# Mutating a nanobody against a PROP1-like PPR protein

The nanobody in this study covered a largely helical patch of a PROP1-like PPR domain-containing protein from fabids, a surface mixing small polar side chains with aromatic, aliphatic and charged ones. Everything was evaluated in silico, so structures and binding effects alike were computed rather than measured.

Target sequence: MAMASSANKKKPKNNQTPESQFSCNLNFYSKSKDLHSAISLYDTALSQSTRLNQHHFNTLLYLCSISLNDPSTKDLSLRYGFRVFDHMVSNGIKTQ

Starting nanobody: EVQLVESGGGLVQAGGSLRLSCVASGIIDSLYSMAWYRQPPGNERDWVATIARFGTSYADSVKGRFTVSRDNAKNTLYLQMNSLEPEDTATYYCWDSKNKIWGQGTLVTVSS

Folding the sequences together gives this model.
Amino acid sequence: MAMASSANKKKPKNNQTPESQFSCNLNFYSKSKDLHSAISLYDTALSQSTRLNQHHFNTLLYLCSISLNDPSTKDLSLRYGFRVFDHMVSNGIKTQ
Amino acid sequence: EVQLVESGGGLVQAGGSLRLSCVASGIIDSLYSMAWYRQPPGNERDWVATIARFGTSYADSVKGRFTVSRDNAKNTLYLQMNSLEPEDTATYYCWDSKNKIWGQGTLVTVSS
């Protein structure tokens, strides 16, 4: 009874913002090295005008870089690596 | 173990449409993406489209003409191909990102 009431504090909304949901999903796909899902997540975020931060860009670029080693994903990795990099720079985010 | 079987390929005139299906023999995990690739004669396998839990992506050459979709209850991935061009001639393969497996392919031939 008393323990159930503590679950309704204002903190539950932090994980439901578009940015927070993007971070969660991106981390999952990065850990599983799933480039295909990550690029679809990225394209969806663009269509919804979701703001991305430096962590998001670094993770996407890293995933693209490691996916270059597989011939089946090399073209996709280069294509999205350039797109993501250009997007990051256009938003004034440095590559460090 | 999951196996993927593509179907729906065939001969079609330029400007025509085809719908490809990819049926999985096991349970598809909707948390992972599935994709379509194609291999034109004498060339390497090229990415075409991806469907993931939260979105889709398309190669520039097919954007606006092809639509990928998934029916998880039927363990089936679809590719609707409209406004087909001779350059779309290829063997089309289904890809499952979780198990990292390919289907056996279905041939699409687009005549001018």
């Amino acid at each position: 009874m008393a323990m159930a009431s503590s679950a309704n504090k204002k903190k539950p909304k932090n994980n439901q913002t578009p940015e927070s949901q993007f971070s969660c999903n991106l981390n999952f796909y990065s850990k599983s090295k799933d480039l295909h899902s990550a690029i679809s997540l990225y394209d969806t975020a663009l269509s919804q005008s979701t703001r991305l931060n430096q962590h998001h860009f670094n993770t996407l670029l890293y995933l693209c870089s490691i996916s270059l080693n597989d011939p089946s994903t090399k073209d996709l990795s280069l294509r999205y690596g350039f797109r993501v990099f250009d997007h990051m720079v256009s938003n004034g985010i440095k590559t460090q | 173990e999951v196996q993927l079987v593509e179907s729906g390929g065939g001969l079609v005139q330029a400007g025509g449409s085809l719908r490809l299906s990819c049926v999985a023999s096991g349970i598809i995990d909707s948390l992972y993406s599935m994709a379509w690739y194609r291999q034109p004669p004498g060339n390497e396998r090229d990415w075409v489209a991806t469907i993931a839990r939260f979105g889709t992506s398309y190669a520039d050459s097919v954007k606006g003409r092809f639509t990928v979709s998934r029916d998880n209850a039927k363990n089936t991935l679809y590719l609707q191909m409209n406004s087909l061009e001779p350059e779309d001639t290829a063997t089309y393969y289904c890809w499952d990102s979780k198990n990292k497996i390919w289907g056996q392919g279905t041939l699409v031939t687009v005549s001018s």

Numbering runs sequentially along each chain and follows no antibody scheme. Every mutation was made in the binder, on the current lead, which at first was the starting nanobody.

## 1. S33K, A52L and G55R

In CDR1, Ser33 hydrogen-bonded to the target's Asp34 and Ser37 and lay against His36 and Ser37. In CDR2, Ala52 also rested on Ser37, while Gly55 grazed Ser40 and Thr44. With all three replaced, binding was expected to decrease. No reliable complex emerged. The larger side chains may have crowded the interface, though none could be blamed individually.

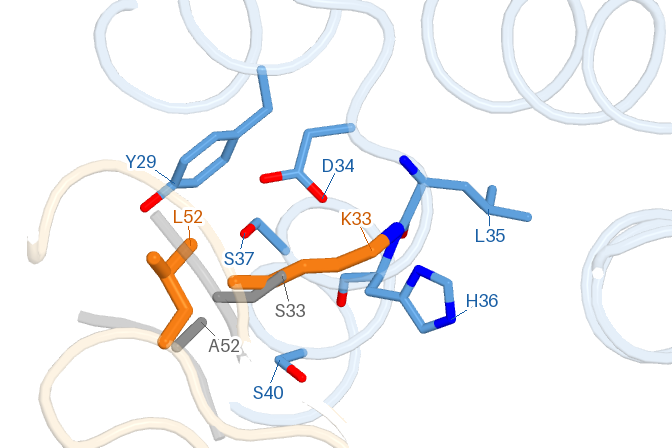
S33K and A52L overlaid on the earlier pose near the target's Asp34, His36 and Ser37, with old side chains gray, new ones orange and target residues blue. The close-ups each come from a single predicted structure, whose polar contacts are dashed; the text goes by what most predictions agree on, which may be fewer bonds.

## 2. S33I

Here only Ser33, the partner of the target's Asp34, His36 and Ser37, was changed. The isoleucine mutant was predicted to bind less readily and was dropped. Its placement was uncertain, but a branched side chain may have been too bulky so close to the helix.

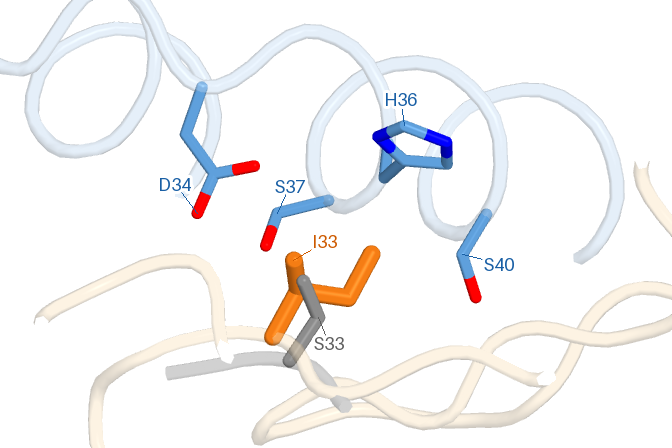
S33I beside the target's Asp34, His36 and Ser37.

## 3. L31T, A52Y and T56S

Leu31 in CDR1 brushed the target's Tyr29, Ala52 sat on Ser37, and Thr56 in CDR2 skimmed Ser40, Asp43 and Thr44. Together, the mutations undermined the modelled interaction, leaving no dependable pose. Tyrosine in an alanine-sized space was a plausible cause, but it was not tested alone.

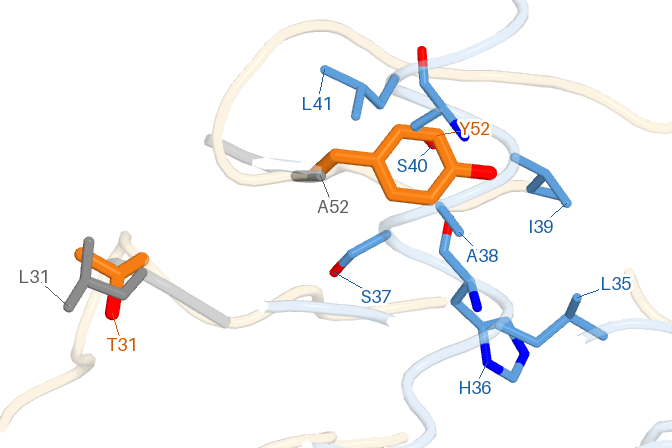
A52Y and L31T overlaid on the earlier pose near the target's His36, Ser37 and Ser40.

## 4. T50V

Thr50 in CDR2 leaned on the target's His36. Compared with the current lead, the valine mutant showed a predicted loss of affinity and could not be placed with confidence. Valine keeps threonine's shape, so it may have given up a hydroxyl without adding any reach.

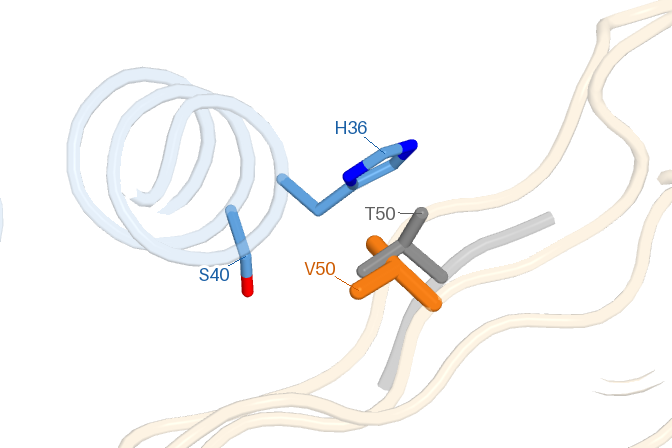
T50V next to the target's His36 and Ser40.

## 5. S57Y

Ser57 in CDR2 hydrogen-bonded to the target's Ser40 and Asp43 and to the backbone of Ile39 and Ser40, while also touching Ile39. With tyrosine there, predicted binding deteriorated. There was no trustworthy structure to explain why, and the starting design remained the lead.

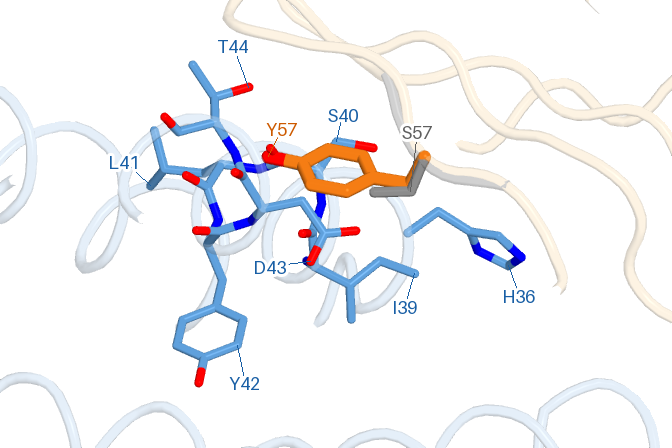
S57Y overlaid on the earlier pose by the target's Ile39, Ser40 and Asp43.

## 6. T50G

This mutation removed the Thr50 side chain that lay against the target's His36. Binding was expected to fall below that of the current lead. The pose was unresolved, although glycine would presumably have left a gap beside the histidine.

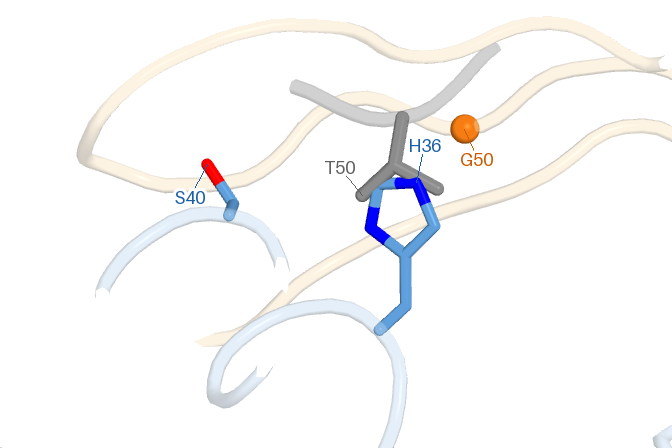
T50G near the target's His36 and Ser40.

## 7. S57F

Phenylalanine replaced Ser57 and its hydrogen bonds around the target's Ile39, Ser40 and Asp43. The binder was now predicted to bind far more readily, and this mutant became the current lead.

The ring settled on the target's His36, Ile39 and Ser40. The binder's Thr50 gained a hydrogen bond to His36 and its Tyr37 reached Ser72, while Trp47, Ala52 and Phe54 each gave up a contact. Covering this partly nonpolar patch probably outweighed the lost polar bonds. Tyrosine differs only by a hydroxyl, which perhaps could not be accommodated here.

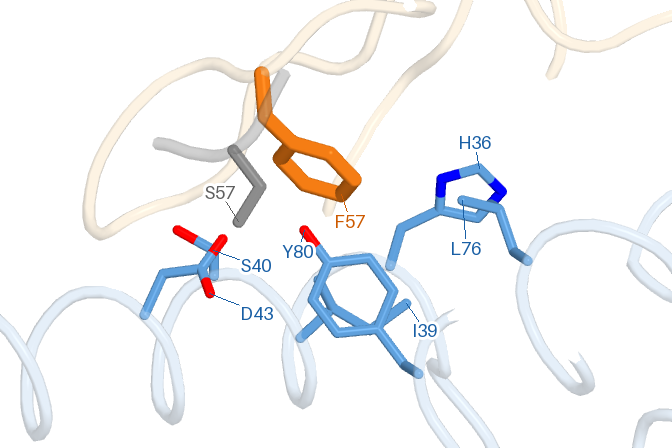
S57F among the target's His36, Ile39, Ser40 and Asp43.

## 8. S97T

Ser97 in CDR3 made only glancing contact with the target's Asp34 and His36. Changing it to threonine severely undermined the predicted interaction. Threonine's contacts were just as faint, but the binder's Ser33 came off His36 and its Arg53 lost a hydrogen bond to Asn25. The extra methyl may have nudged the binder, though the local contacts did not explain so large a drop.

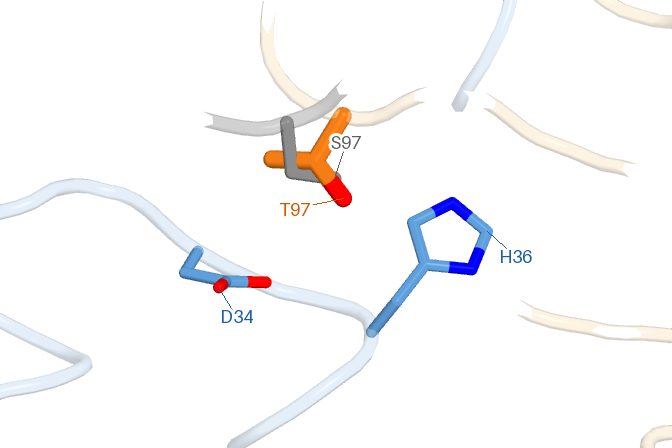
S97T beside the target's Asp34 and His36.

## 9. L31G

In the current lead, Leu31 hydrogen-bonded through its backbone to the target's Tyr29. The glycine mutant showed a large loss of computed affinity. That bond survived and others formed, but the binder's Arg53, Phe54 and Lys100 lost contacts with the target's Asn25, Ser40 and Ser32, respectively. Leucine may have supported the shape of CDR1, which flexible glycine would do poorly.

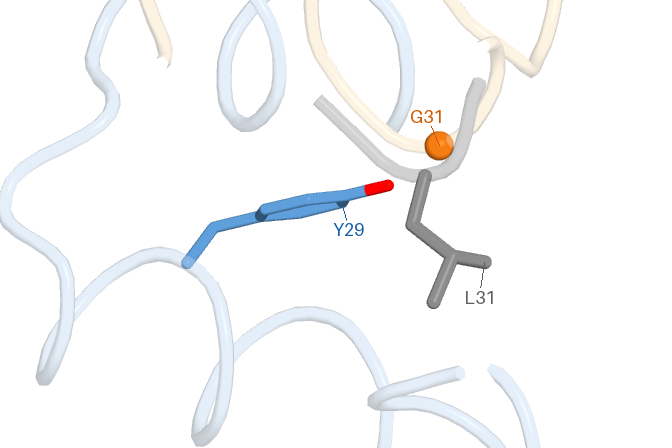
L31G next to the target's Tyr29.

## 10. K100Y

Lys100 in CDR3 hydrogen-bonded to the backbone of the target's Ser32 and Lys33. With tyrosine in its place, predicted binding deteriorated sharply. Only the bond to Lys33 remained, and a new contact between the binder's Trp47 and the target's Asp75 did not compensate. Lysine's flexible, charged tip probably suited the carbonyls at this helix end better than a rigid phenol.

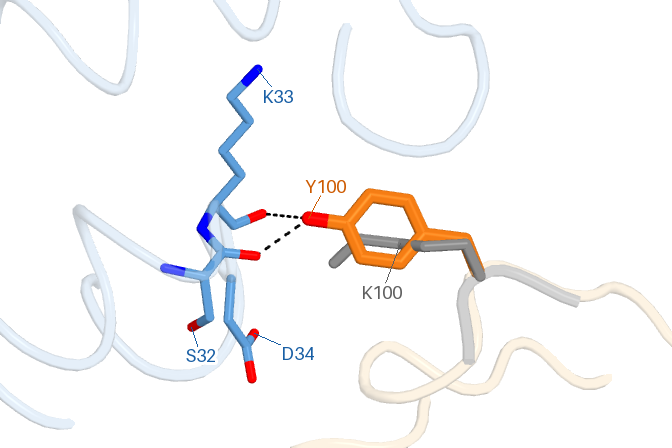
K100Y by the target's Ser32, Lys33 and Asp34.

## 11. F54L

Phe54 in CDR2 spread across the target's Asn25, Tyr29, Ser40 and Leu41. Once it became leucine, binding was expected to decrease greatly. Leucine reached only Leu41 and Thr44, and the binder's Gly55 lost its backbone hydrogen bond to Ser40. This site seemed to need the breadth of a ring, beyond simple hydrophobicity.

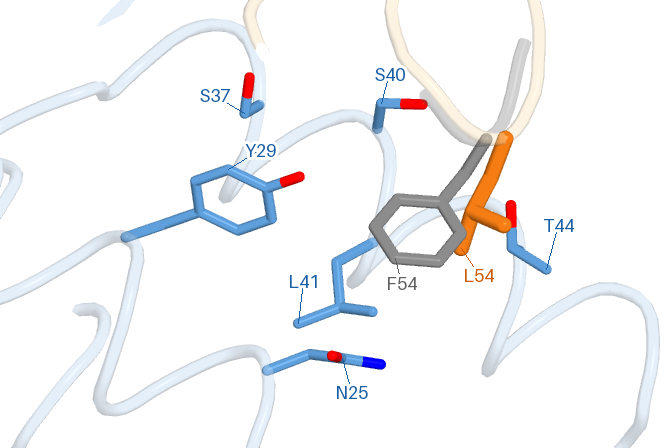
F54L among the target's Asn25, Tyr29, Leu41 and Thr44.

## 12. T50L, A52G and F57S

Thr50 touched and hydrogen-bonded to the target's His36, Ala52 now only skimmed Ser37 and Ser40, and Phe57 covered His36, Ile39 and Ser40. The triple mutant was predicted to bind more readily and took over as the current lead.

Leu50 lay against the target's His36, Ile39, Ser40 and Leu76. The restored Ser57 hydrogen-bonded to Asp43, and Gly52 stayed just within reach of Ser40. The binder's Ser33 also switched its hydrogen bonds from Asp34 to Ser37. Leucine appeared to inherit the phenylalanine's job while serine recovered a polar partner, although the three contributions were never separated.

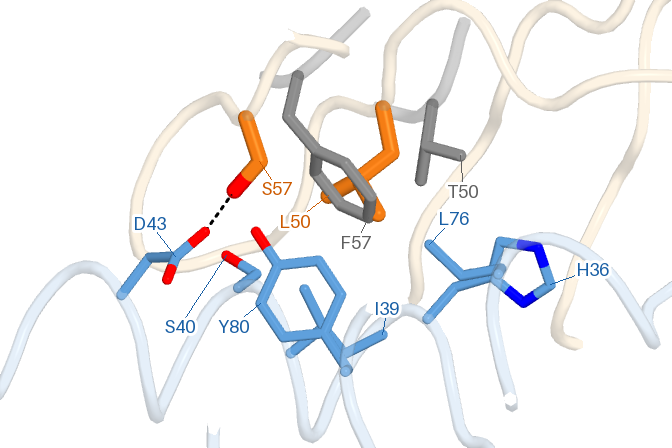
T50L and F57S around the target's His36, Ile39, Ser40, Asp43 and Leu76.

## 13. L50R

Leu50 nestled among the target's His36, Ile39, Ser40 and Leu76. Arginine there badly undermined the modelled interaction, and no credible pose was found. Burying a long, charged side chain against isoleucine and leucine was probably costly.

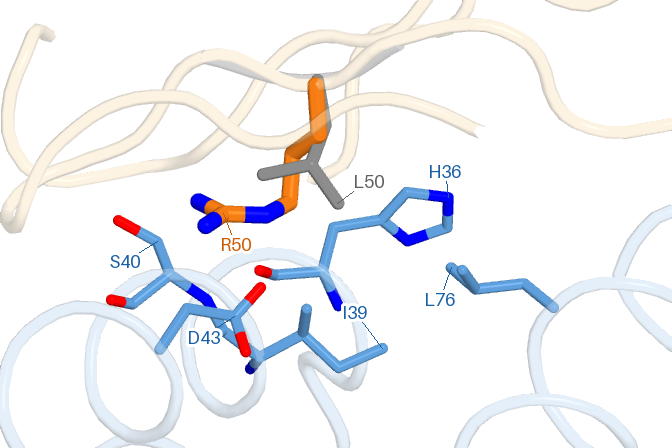
L50R overlaid on the earlier pose near the target's His36, Ile39, Ser40 and Leu76.

## 14. S33A

Ser33 now rested on the target's His36 and Ser37, bonding to Ser37 through both side chain and backbone. The alanine mutant showed a predicted gain in affinity and became the current lead.

Ala33 kept the packing and the backbone hydrogen bond, and the binder's Trp102 gained contact with the target's Thr73. The hydroxyl was apparently dispensable, perhaps because its bonds did not repay the cost of shedding water. Taken with the isoleucine result, this suggested that small size mattered most here.

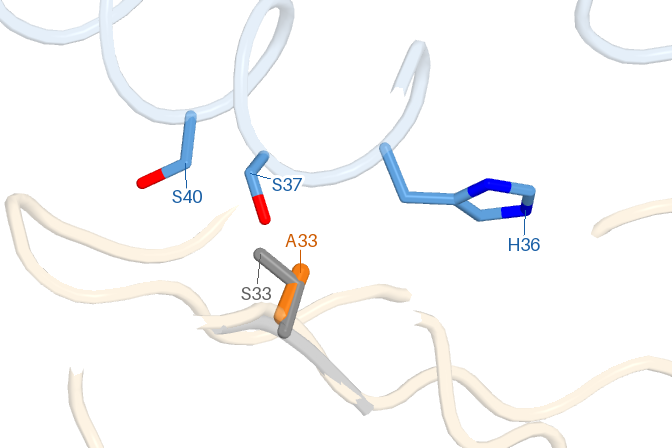
S33A against the target's His36 and Ser37.

## 15. L31D, F54T and G55L

The backbones of Leu31 and Gly55 bonded to the target's Tyr29 and Ser40, respectively. Phe54 covered Asn25, Tyr29, Leu41 and Thr44, with backbone bonds to Ser40 and Thr44. Relative to the current lead, predicted binding deteriorated steeply.

The binder shifted position. Thr54 hydrogen-bonded to the target's Asp43, Leu55 met Tyr42, Asp43, Leu46 and Arg83, and Asp31 only grazed Ser40 and Thr44. These contacts apparently could not replace the original fit, though no single mutation could be held responsible.

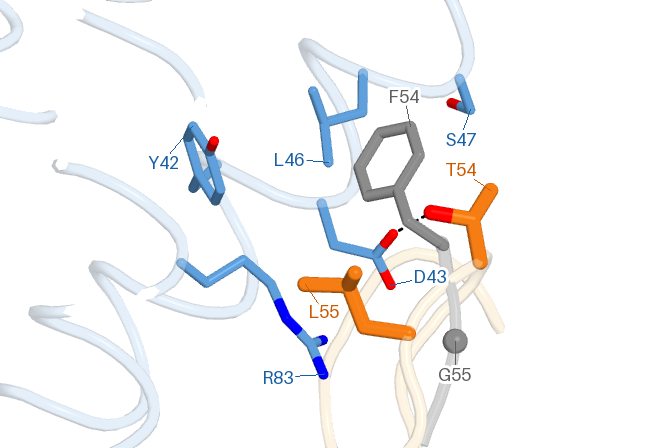
F54T and G55L, with the old binder overlaid on the new pose, near the target's Tyr42, Asp43, Leu46 and Arg83.

## 16. G52P, F54Y and G55S

Gly52 sat at the edge of the target's Ser40, Gly55 bonded to that residue through its backbone, and Phe54 spanned Asn25, Tyr29, Leu41 and Thr44. With these mutations, binding was expected to decrease markedly. No reliable structure resulted. Replacing two glycines may have distorted CDR2, so the mutant said little about tyrosine alone.

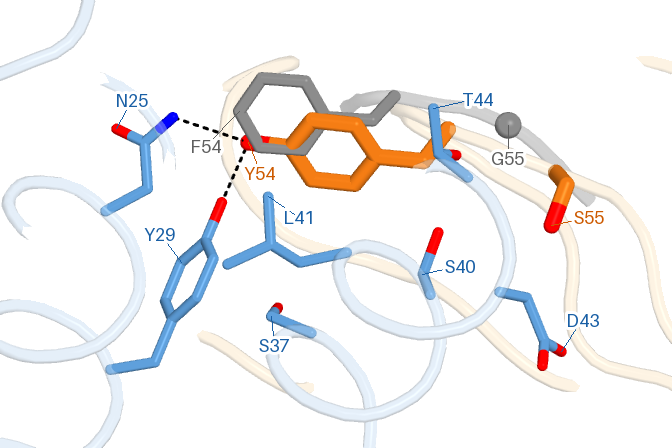
F54Y and G55S by the target's Asn25, Tyr29, Ser40, Leu41 and Thr44.

## 17. A35G, L50V and K100N

Ala35 in CDR1 lightly touched the target's His36, Leu50 covered His36, Ile39 and Ser40, and Lys100 bonded to the backbone of Lys33. This mutant was predicted to bind far less readily, with its position left uncertain. Every side chain became shorter, which may have withdrawn several contacts at once.

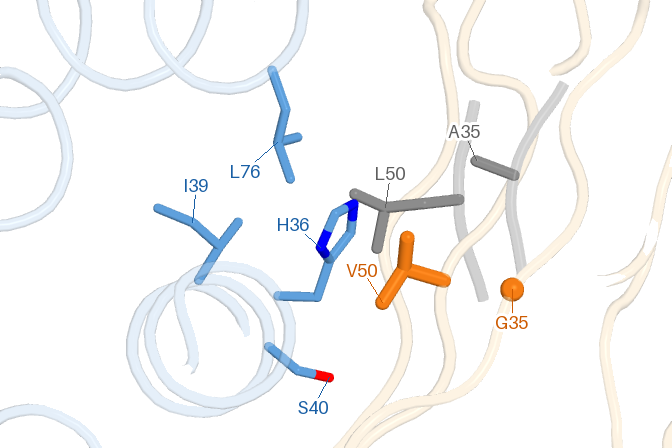
L50V and A35G near the target's His36, Ile39 and Ser40.

## 18. L31K, G52N and S97I

Leu31 held its backbone bond to the target's Tyr29, Gly52 skirted Ser40, and Ser97 now hydrogen-bonded to Asp34. The three mutations strongly undermined the predicted interaction and gave no convincing pose. Isoleucine could not have kept the side-chain bond to Asp34, but the other two changes may also have contributed.

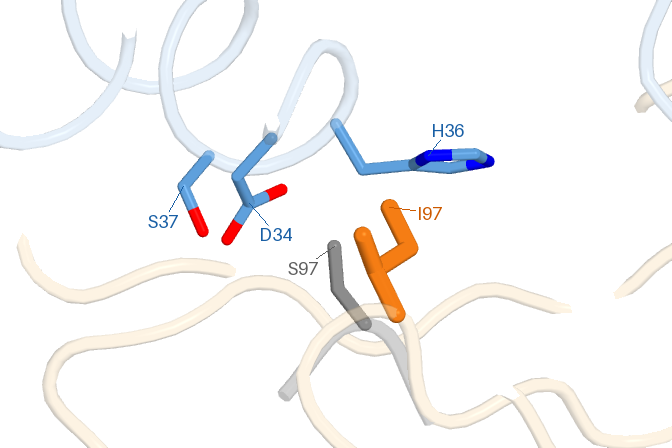
S97I overlaid on the earlier pose beside the target's Asp34, His36 and Ser37.

## The final design

The best design was mutant 14, which differed from the start by S33A, T50L and A52G, with position 57 back at serine. Its interface was confidently modelled, and its predicted binding was far stronger than the starting nanobody's.

Final nanobody: EVQLVESGGGLVQAGGSLRLSCVASGIIDSLYAMAWYRQPPGNERDWVALIGRFGTSYADSVKGRFTVSRDNAKNTLYLQMNSLEPEDTATYYCWDSKNKIWGQGTLVTVSS

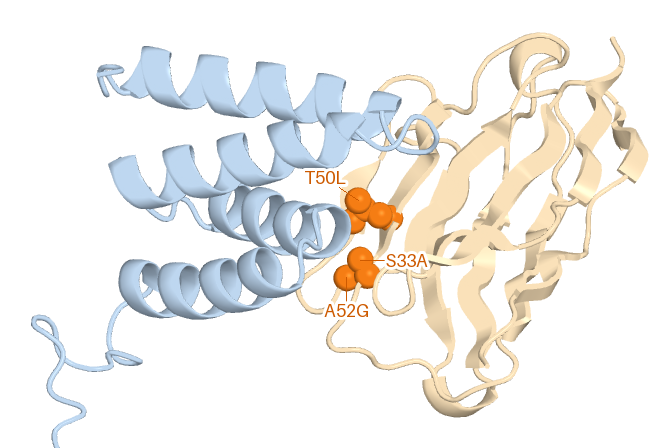
The final complex, with the target pale blue, the binder pale orange and the side chains that differ from the start as orange spheres.

## What this target wants from a binder

The predictions favored a large nonpolar side chain over the target's His36, Ile39 and Ser40. Either Phe57 or Leu50 supplied it, and the best design paired Leu50 with a Ser57 hydrogen bond to Asp43. They also favored phenylalanine at binder position 54, spanning the target's Asn25, Tyr29, Leu41 and Thr44.

Near the target's Ser37 and Ser40, small residues fared best: alanine at binder position 33 and glycine at 52 and 55, although the evidence for the glycines came only from combined mutations. Leu31 was worth keeping, as were Ser97 facing the target's Asp34 and Lys100 reaching the backbone of Lys33. The binder's Tyr37, Trp47, Trp95 and Trp102 added contacts around the target's His36 and its Ser72 to Tyr80 stretch, but were never varied.

The predictions argued against bulk at binder position 33, arginine, valine or glycine at 50, tyrosine at 57 or 100, leucine at 54, glycine at 31 and even one extra methyl at 97.